# Mutating a nanobody against a Desulfosporosinus Se/S carrier-like protein

The target is a putative Se/S carrier protein-like domain-containing protein from Desulfosporosinus.

Target sequence: MEASKEYFAVFFTPSGAIRFHRFLRSNNIPAEVKPLPRILSISCGIGIEFFTNLDVNLLISKDIKELYLHQGYQYTLKYTKDQ

Starting nanobody, numbered sequentially rather than by an antibody scheme: QVQLVESGGGLVQPGGSLRLSCAASGRLDKDSIMNWVRQPPGKGLEWVSGINWESNLKTYADSVEGRFTIIRDNDKKMVYLQMTSLKTEDTAVYYCAKGRVWGDVEAMDYEGQGTQVTVSS

Here is the predicted structure of the unmutated complex.
Amino acid sequence: MEASKEYFAVFFTPSGAIRFHRFLRSNNIPAEVKPLPRILSISCGIGIEFFTNLDVNLLISKDIKELYLHQGYQYTLKYTKDQ
Amino acid sequence: QVQLVESGGGLVQPGGSLRLSCAASGRLDKDSIMNWVRQPPGKGLEWVSGINWESNLKTYADSVEGRFTIIRDNDKKMVYLQMTSLKTEDTAVYYCAKGRVWGDVEAMDYEGQGTQVTVSS
Repeated sequence: MEASKEYFAVFFTPSGAIRFHRFLRSNNIPAEVKPLPRILSISCGIGIEFFTNLDVNLLISKDIKELYLHQGYQYTLKYTKDQ
Repeated sequence: QVQLVESGGGLVQPGGSLRLSCAASGRLDKDSIMNWVRQPPGKGLEWVSGINWESNLKTYADSVEGRFTIIRDNDKKMVYLQMTSLKTEDTAVYYCAKGRVWGDVEAMDYEGQGTQVTVSS
């Protein structure tokens, strides 16, 4: 059985992060509200750390600015909202 | 091209129940999110609920959570909205809409005429 992959989502607004956190939790996807890692932003803010083996394209919402796969010390961009 | 036909609306008292139906024709892909979106009198579109192909991802607006249930039957190409504990604030035209991104009412495909729900004493 494969371990779930770790992702980190960045949002346009804090309320967008809260909506996404609720969406994930209500669908039994483990998720935590976390500060933005410094490697992803130098400004303060929050994002959502979550764990899933689902195709993350199924999870994209209008509130997501960027979505990263977190592996060890690296964040790999998997989605960014154009414009 | 997908056609969507909404039905099941009507006049109901507060606290009542209704079940809306959305019949889809044409091709739906596995990336489709089926949604209920409503338009209260004199107001803009308000997203209500969405469900993915496998029915393992569902979401509800805060205003309806705990009262409404979305159901998808891919074999029959049907989407339902089971509404309970209806309030006057739920009065609206309800549309079934296809999208690819959660919560983006502006980017959804609306093909039906909608179905009127009126909650009044």

All structures and outcomes here are computed predictions, and no binding has been measured.

## Mutant 1: L57H+G103Y

If L57H+G103Y is made in the starting binder, binding is predicted to suffer greatly. Binder L57 originally nestles among target N27, L54, L58 and L59, while binder G103 only grazes target K62. The mutant cannot be placed reliably on the target. A polar histidine may suit that leucine-rich patch poorly, but the pair leaves the cause open.

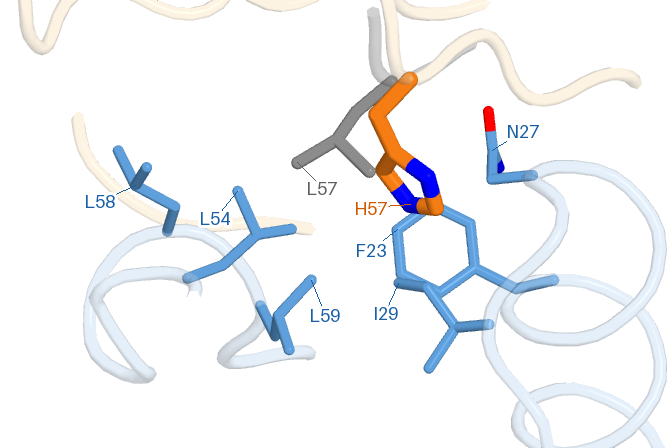
L57H laid onto the earlier design's pose, with the old side chain gray, the new one orange, and target residues including N27, L54, L58 and L59 blue. These views use one predicted model apiece and draw its polar contacts as dashes; the text counts only contacts that most of the models share.

## Mutant 2: V101Q

V101Q is a predicted regression from the running best, still the starting binder. The valine rests against target I60, S61 and K62. Glutamine keeps only I60 of these and adds hydrogen bonds to target Y79 and K81. In this setting, the new bonds apparently fail to repay the lost packing.

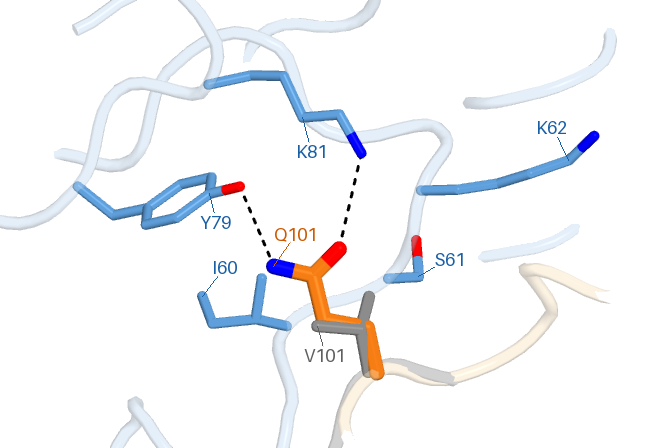
V101Q beside target I60, S61, K62, Y79 and K81.

## Mutant 3: L57W+D104S

For L57W+D104S, the prediction is much weaker binding than the running best. No dependable complex emerges to replace the packing of binder L57 against the target's leucines and binder D104 against target K62. Tryptophan may be too bulky for the patch, although the serine could also contribute.

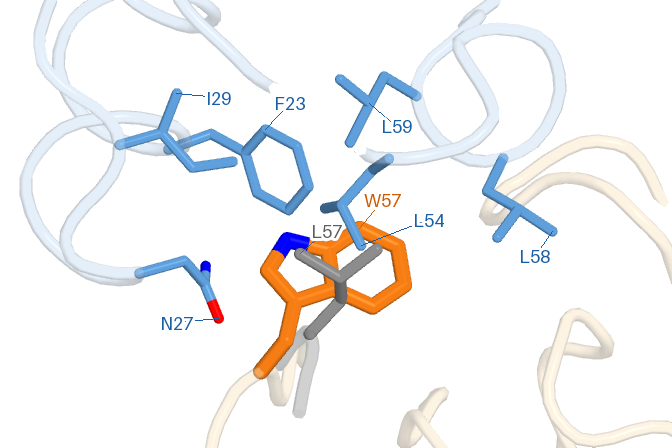
L57W among target F23, N27, I29, L54, L58 and L59.

## Mutant 4: K58Y+D104W

With K58Y+D104W in place, the binder is expected to bind less well. Binder position 58 hydrogen-bonds to target N27 through its backbone, so tyrosine preserves that bond. Binder W104 lies against target K62, as the aspartate does, and also reaches target K81. These contacts do not explain the decline.

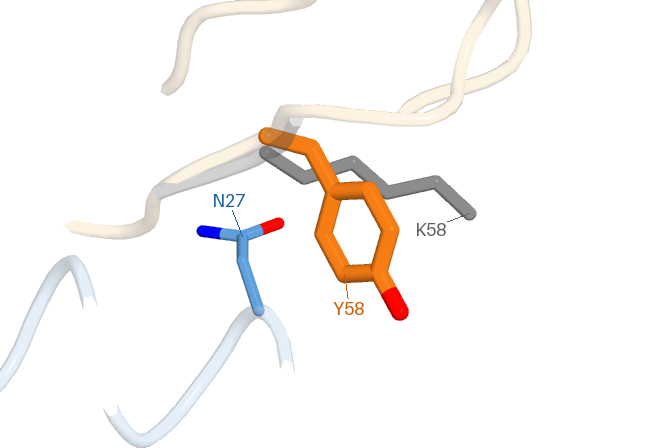
K58Y beside target N27.

## Mutant 5: N56D+V101Q

With the running best as the baseline, N56D+V101Q sharply lowers predicted affinity. Beforehand, binder N56 brushes target N27 and L54, and binder V101 lies along target I60, S61 and K62. Afterward, the binder's placement is uncertain. V101Q alone costs less, which suggests that N56D adds to the damage.

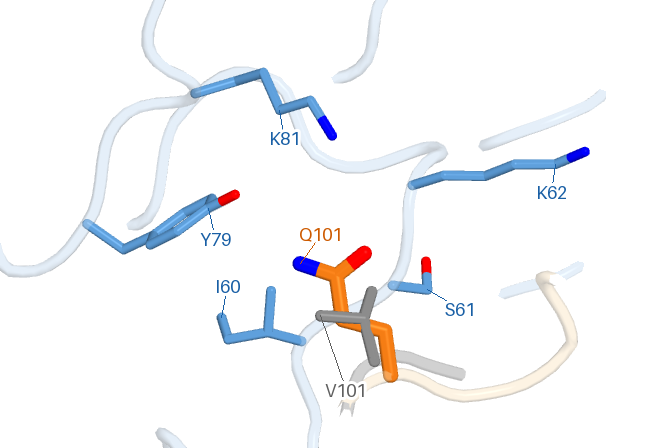
V101Q with target I60, S61, K62, Y79 and K81 nearby.

## Mutant 6: N56D

If N56D is made alone, predicted binding is compromised, so the starting binder remains the running best. Aspartate skims target N27 and L54 just as asparagine does, and the contacts show no cause. One possibility is that a negative charge is costly beside a leucine, with no partner to compensate for displaced water.

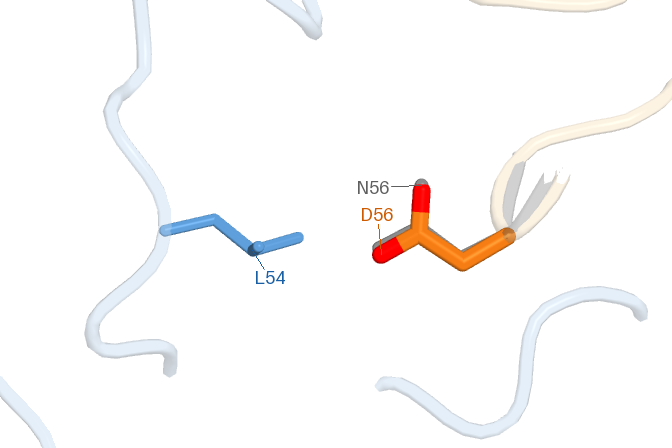
N56D beside target L54.

## Mutant 7: E54F+G103Y

E54F+G103Y is a predicted improvement and becomes the running best. Where glycine scarcely reaches target K62, binder Y103 packs against target R19, S61 and K62. An aromatic ring suits the long aliphatic stems of arginine and lysine. Binder F54 lightly touches target L58, where the glutamate has no steady partner, and binder L57 trades target L54 for F23. The tyrosine looks the likelier contributor, but this pair does not isolate it.

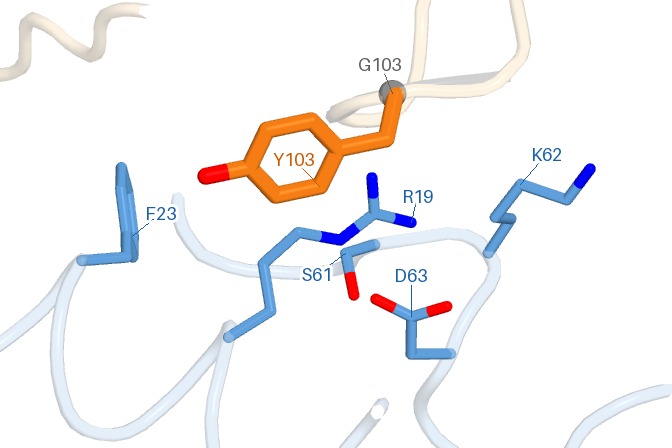
G103Y among target R19, F23, S61, K62 and D63.

## Mutant 8: Y103G+V105I

For Y103G+V105I, computed binding is weakened relative to the running best. Restoring glycine gives up the packing against target R19 and S61 and leaves only a glancing contact with K62. Neither valine nor isoleucine at binder position 105 engages the target steadily, so the missing ring is the more plausible cause.

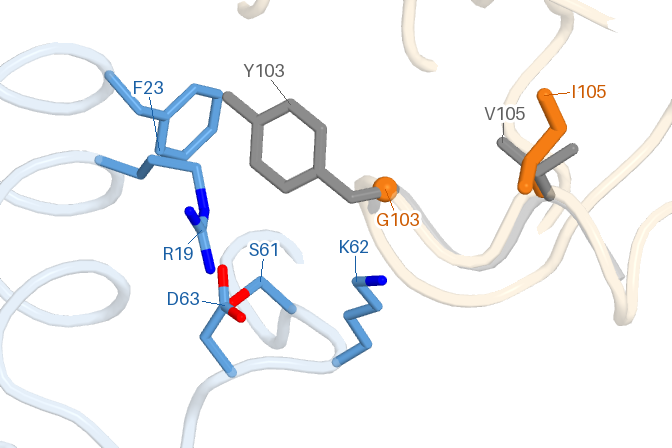
Y103G+V105I with target R19, F23, S61, K62 and D63.

## Mutant 9: L57R+W102Y

With L57R+W102Y in place, the binder is expected to bind far worse, and its position on the target is unresolved. In the running best, binder W102 packs against target F23, L59 and S61 and hydrogen-bonds to the backbone of target L58. Its own backbone pairs with that of target I60 and K62. Tyrosine may not reproduce this fit, while arginine at binder position 57 brings charge to a largely nonpolar patch. Either could be responsible.

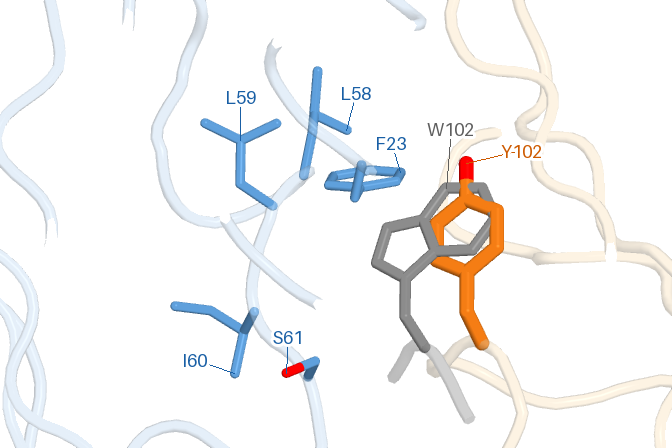
W102Y laid onto the earlier design's pose, with target F23, L58, L59, I60 and S61.

## Mutant 10: K58L+Y103L

Against the running best, K58L+Y103L greatly lowers predicted affinity. The backbone bond from binder position 58 to target N27 survives again. Binder L103, however, only brushes target K62 and D63, losing the tyrosine's hold on R19, S61 and K62. The contacts point to position 103, though removing the lysine may carry its own cost.

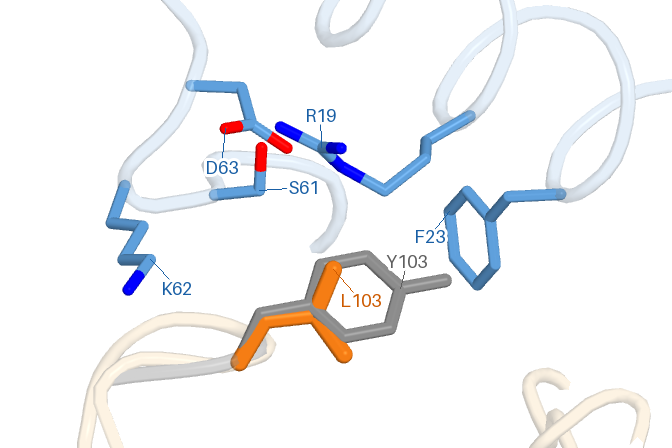
Y103L beside target R19, F23, S61, K62 and D63.

## Mutant 11: L57K+Y103V

If L57K+Y103V is made, binding is predicted to be severely compromised. In the running best, binder L57 meets target F23, N27, L58 and L59, and binder Y103 meets target R19, S61 and K62. The mutant has no trustworthy bound arrangement. Lysine's charge and valine's short reach are both plausible liabilities.

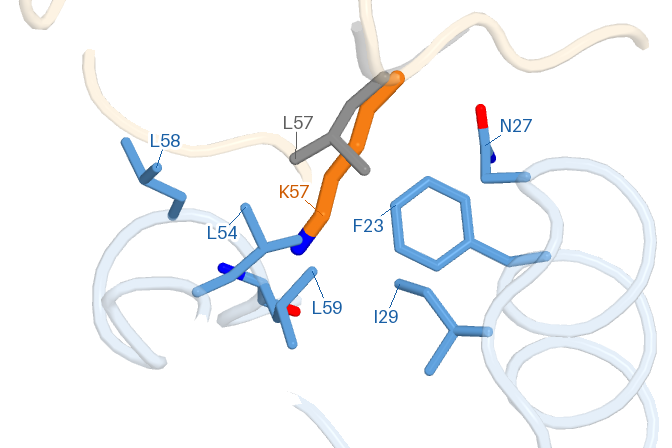
L57K laid onto the earlier design's pose, near target F23, N27, L58 and L59.

## Mutant 12: L57F+Y103T

L57F+Y103T is a large predicted regression, with a complex too uncertain to show new contacts. Phenylalanine keeps binder position 57 hydrophobic, but its rigid ring may fit poorly among target F23, L58 and L59. Threonine simultaneously removes the ring that lies against target R19, so the result cannot be assigned to phenylalanine alone.

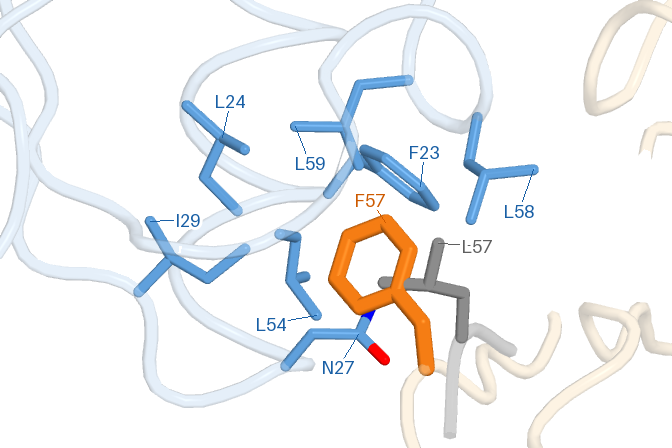
L57F among target F23, L24, N27, I29, L54, L58 and L59.

## Mutant 13: K58H+W102I

For K58H+W102I, modelled binding is far weaker than the running best, and no reliable docking is found. Isoleucine lacks both the broad ring that covers target F23 and L59 and a side-chain donor for the backbone of target L58. That seems a likelier cause than the histidine, since the bond from binder position 58 to target N27 survives other substitutions.

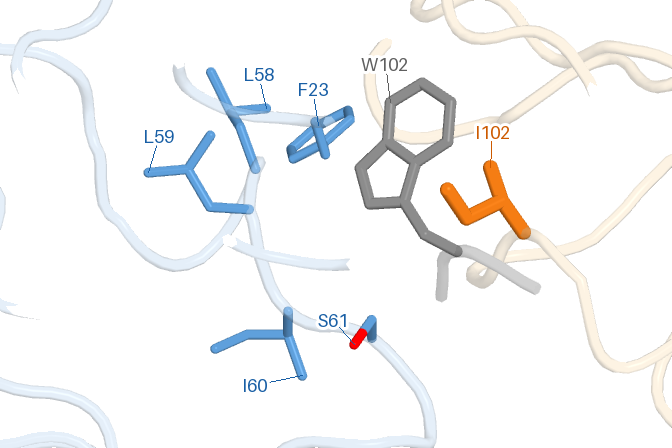
W102I laid onto the earlier design's pose, with target F23, L58, L59, I60 and S61.

## Mutant 14: L57Y+Y103W

With L57Y+Y103W in place, the binder is expected to bind much less well. Both side chains grow, one facing target F23, L58 and L59 and the other target R19, S61 and K62. Crowding is a reasonable guess, but without a well-defined complex it cannot be traced to either site.

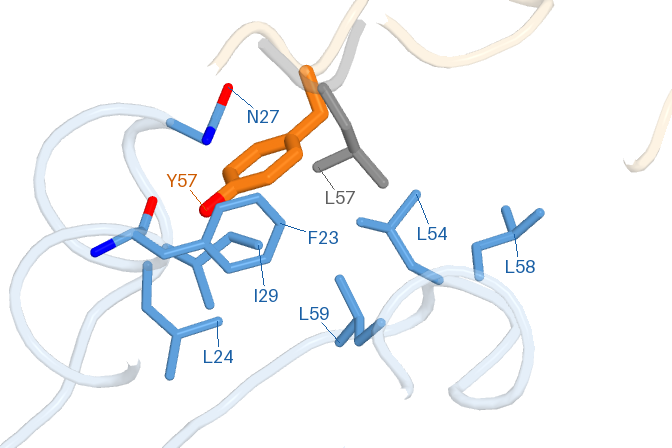
L57Y laid onto the earlier design's pose, near target F23, N27, L58 and L59.

## Mutant 15: N52A+V101Q

Relative to the running best, N52A+V101Q raises predicted affinity, and both mutations are carried forward with E54F+G103Y. Binder Q101 retains the valine's packing against target I60 and S61 and adds a hydrogen bond to target Y79. Binder position 52 has no steady target contact before or after, and binder L57 loses touch with target F23.

In mutant 2, the same glutamine gives up packing to make its bonds, whereas here it keeps the packing. That may explain the reversal, but N52A and the earlier mutations also distinguish the two cases, so glutamine cannot take sole credit.

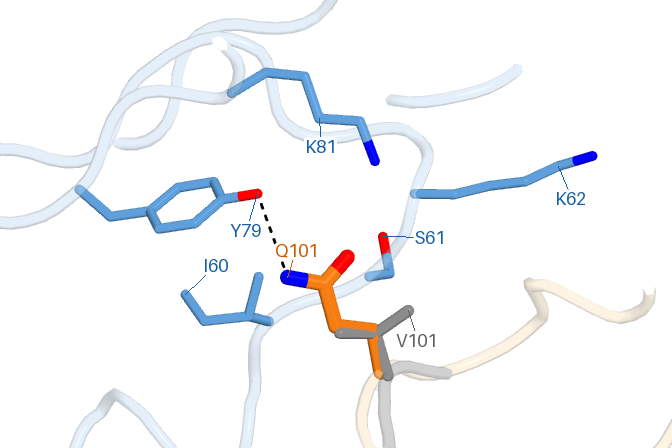
V101Q among target I60, S61, K62, Y79 and K81.

## Mutant 16: Y103E

If Y103E is made, predicted binding falls steeply. The tyrosine lies against target R19 and S61, while glutamate packs only against target K62 and forms no salt bridge. This single mutation shows the value of binder Y103 directly, and suggests that a broad ring serves this basic patch better than an opposite charge does.

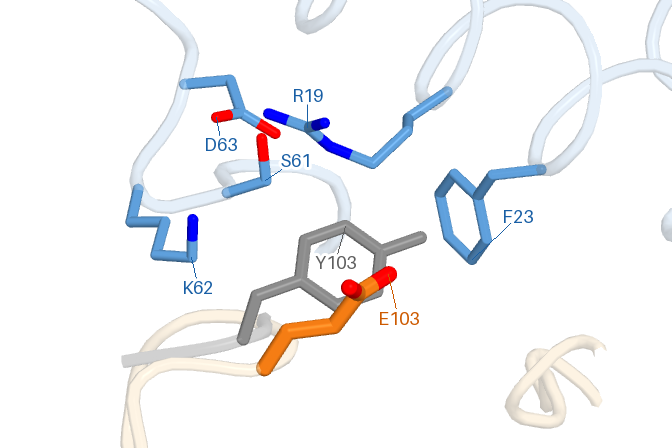
Y103E beside target R19, F23, S61, K62 and D63.

## Mutant 17: D31Y

D31Y is a predicted improvement on the running best and is kept. The aspartate makes only faint contact with target L58. Tyrosine packs against target D55, N57 and L58 and hydrogen-bonds to D55. The gain plausibly comes from matching a mixed surface with a nonpolar ring and a polar hydroxyl, and perhaps from removing a negative charge near target D55.

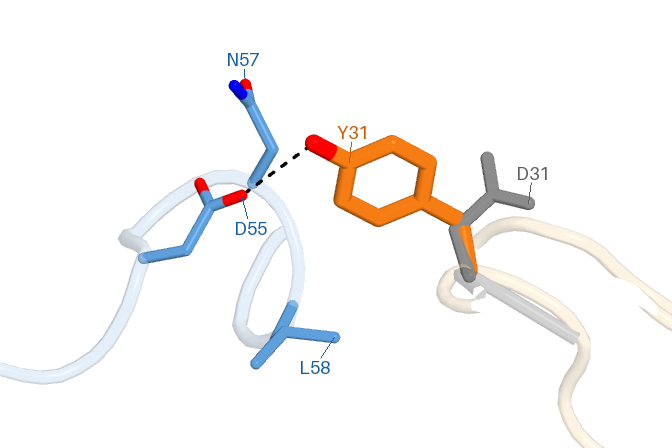
D31Y beside target D55, N57 and L58.

## Mutant 18: N56H

For N56H, predicted binding is essentially unchanged, and the running best keeps its asparagine. That residue just grazes target N27, whereas histidine hydrogen-bonds to the N27 backbone and leans against target L54. The added contacts bring no evident benefit, perhaps because shedding water offsets what they gain.

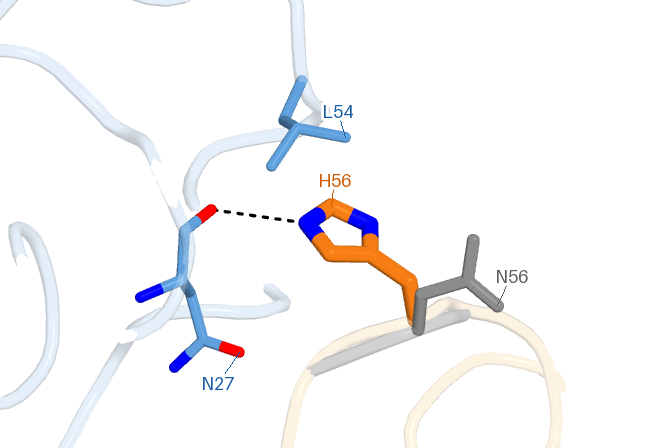
N56H beside target N27 and L54.

## What the target wants from a binder

The best design overall is mutant 17, which carries D31Y+N52A+E54F+V101Q+G103Y. It is predicted to bind far better than the starting nanobody, and its interface is modelled with confidence.

Final sequence: QVQLVESGGGLVQPGGSLRLSCAASGRLDKYSIMNWVRQPPGKGLEWVSGIAWFSNLKTYADSVEGRFTIIRDNDKKMVYLQMTSLKTEDTAVYYCAKGRQWYDVEAMDYEGQGTQVTVSS

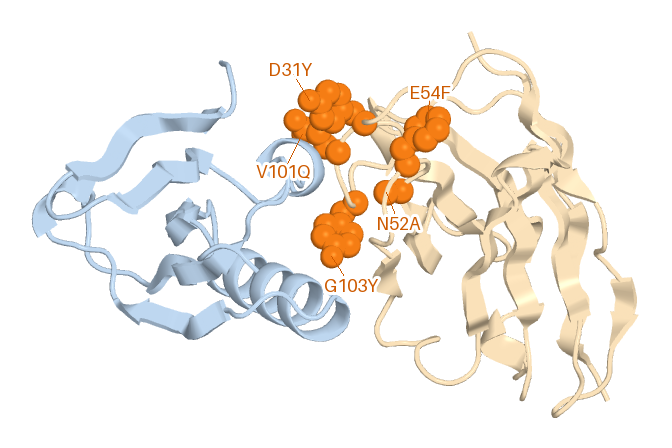
The whole final complex, with the target pale blue, the binder pale orange and the side chains that differ from the start as orange spheres.

The predictions favor a hydrophobic center in which binder L57 and W102 cover target F23 and L59, with W102 also hydrogen-bonding to the target's backbone. Every mutant that replaces either residue fares far worse, although each also carries a second mutation.

Around that center, they favor tyrosine at binder position 103, against target R19 and S61, and at position 31, against target D55, N57 and L58. Glutamine at binder position 101 reaches target Y79, but is favored only in the company of binder A52, F54 and Y103. The separate contributions of A52 and F54 are unknown. Salt bridges from binder K30 to target D55 and from binder D62 to target R22, along with binder T59 against target F23, are present but untested. Binder K58 and D104, which meet target N27 and K62 respectively, are reasonable to retain.

The predictions argue against charged or aromatic replacements for binder L57, smaller residues in place of W102 or Y103, and negative charge at binder positions 56 and 103. Extra contacts alone are not enough: the favored designs preserve the central packing and extend it with side chains suited to the neighboring surface.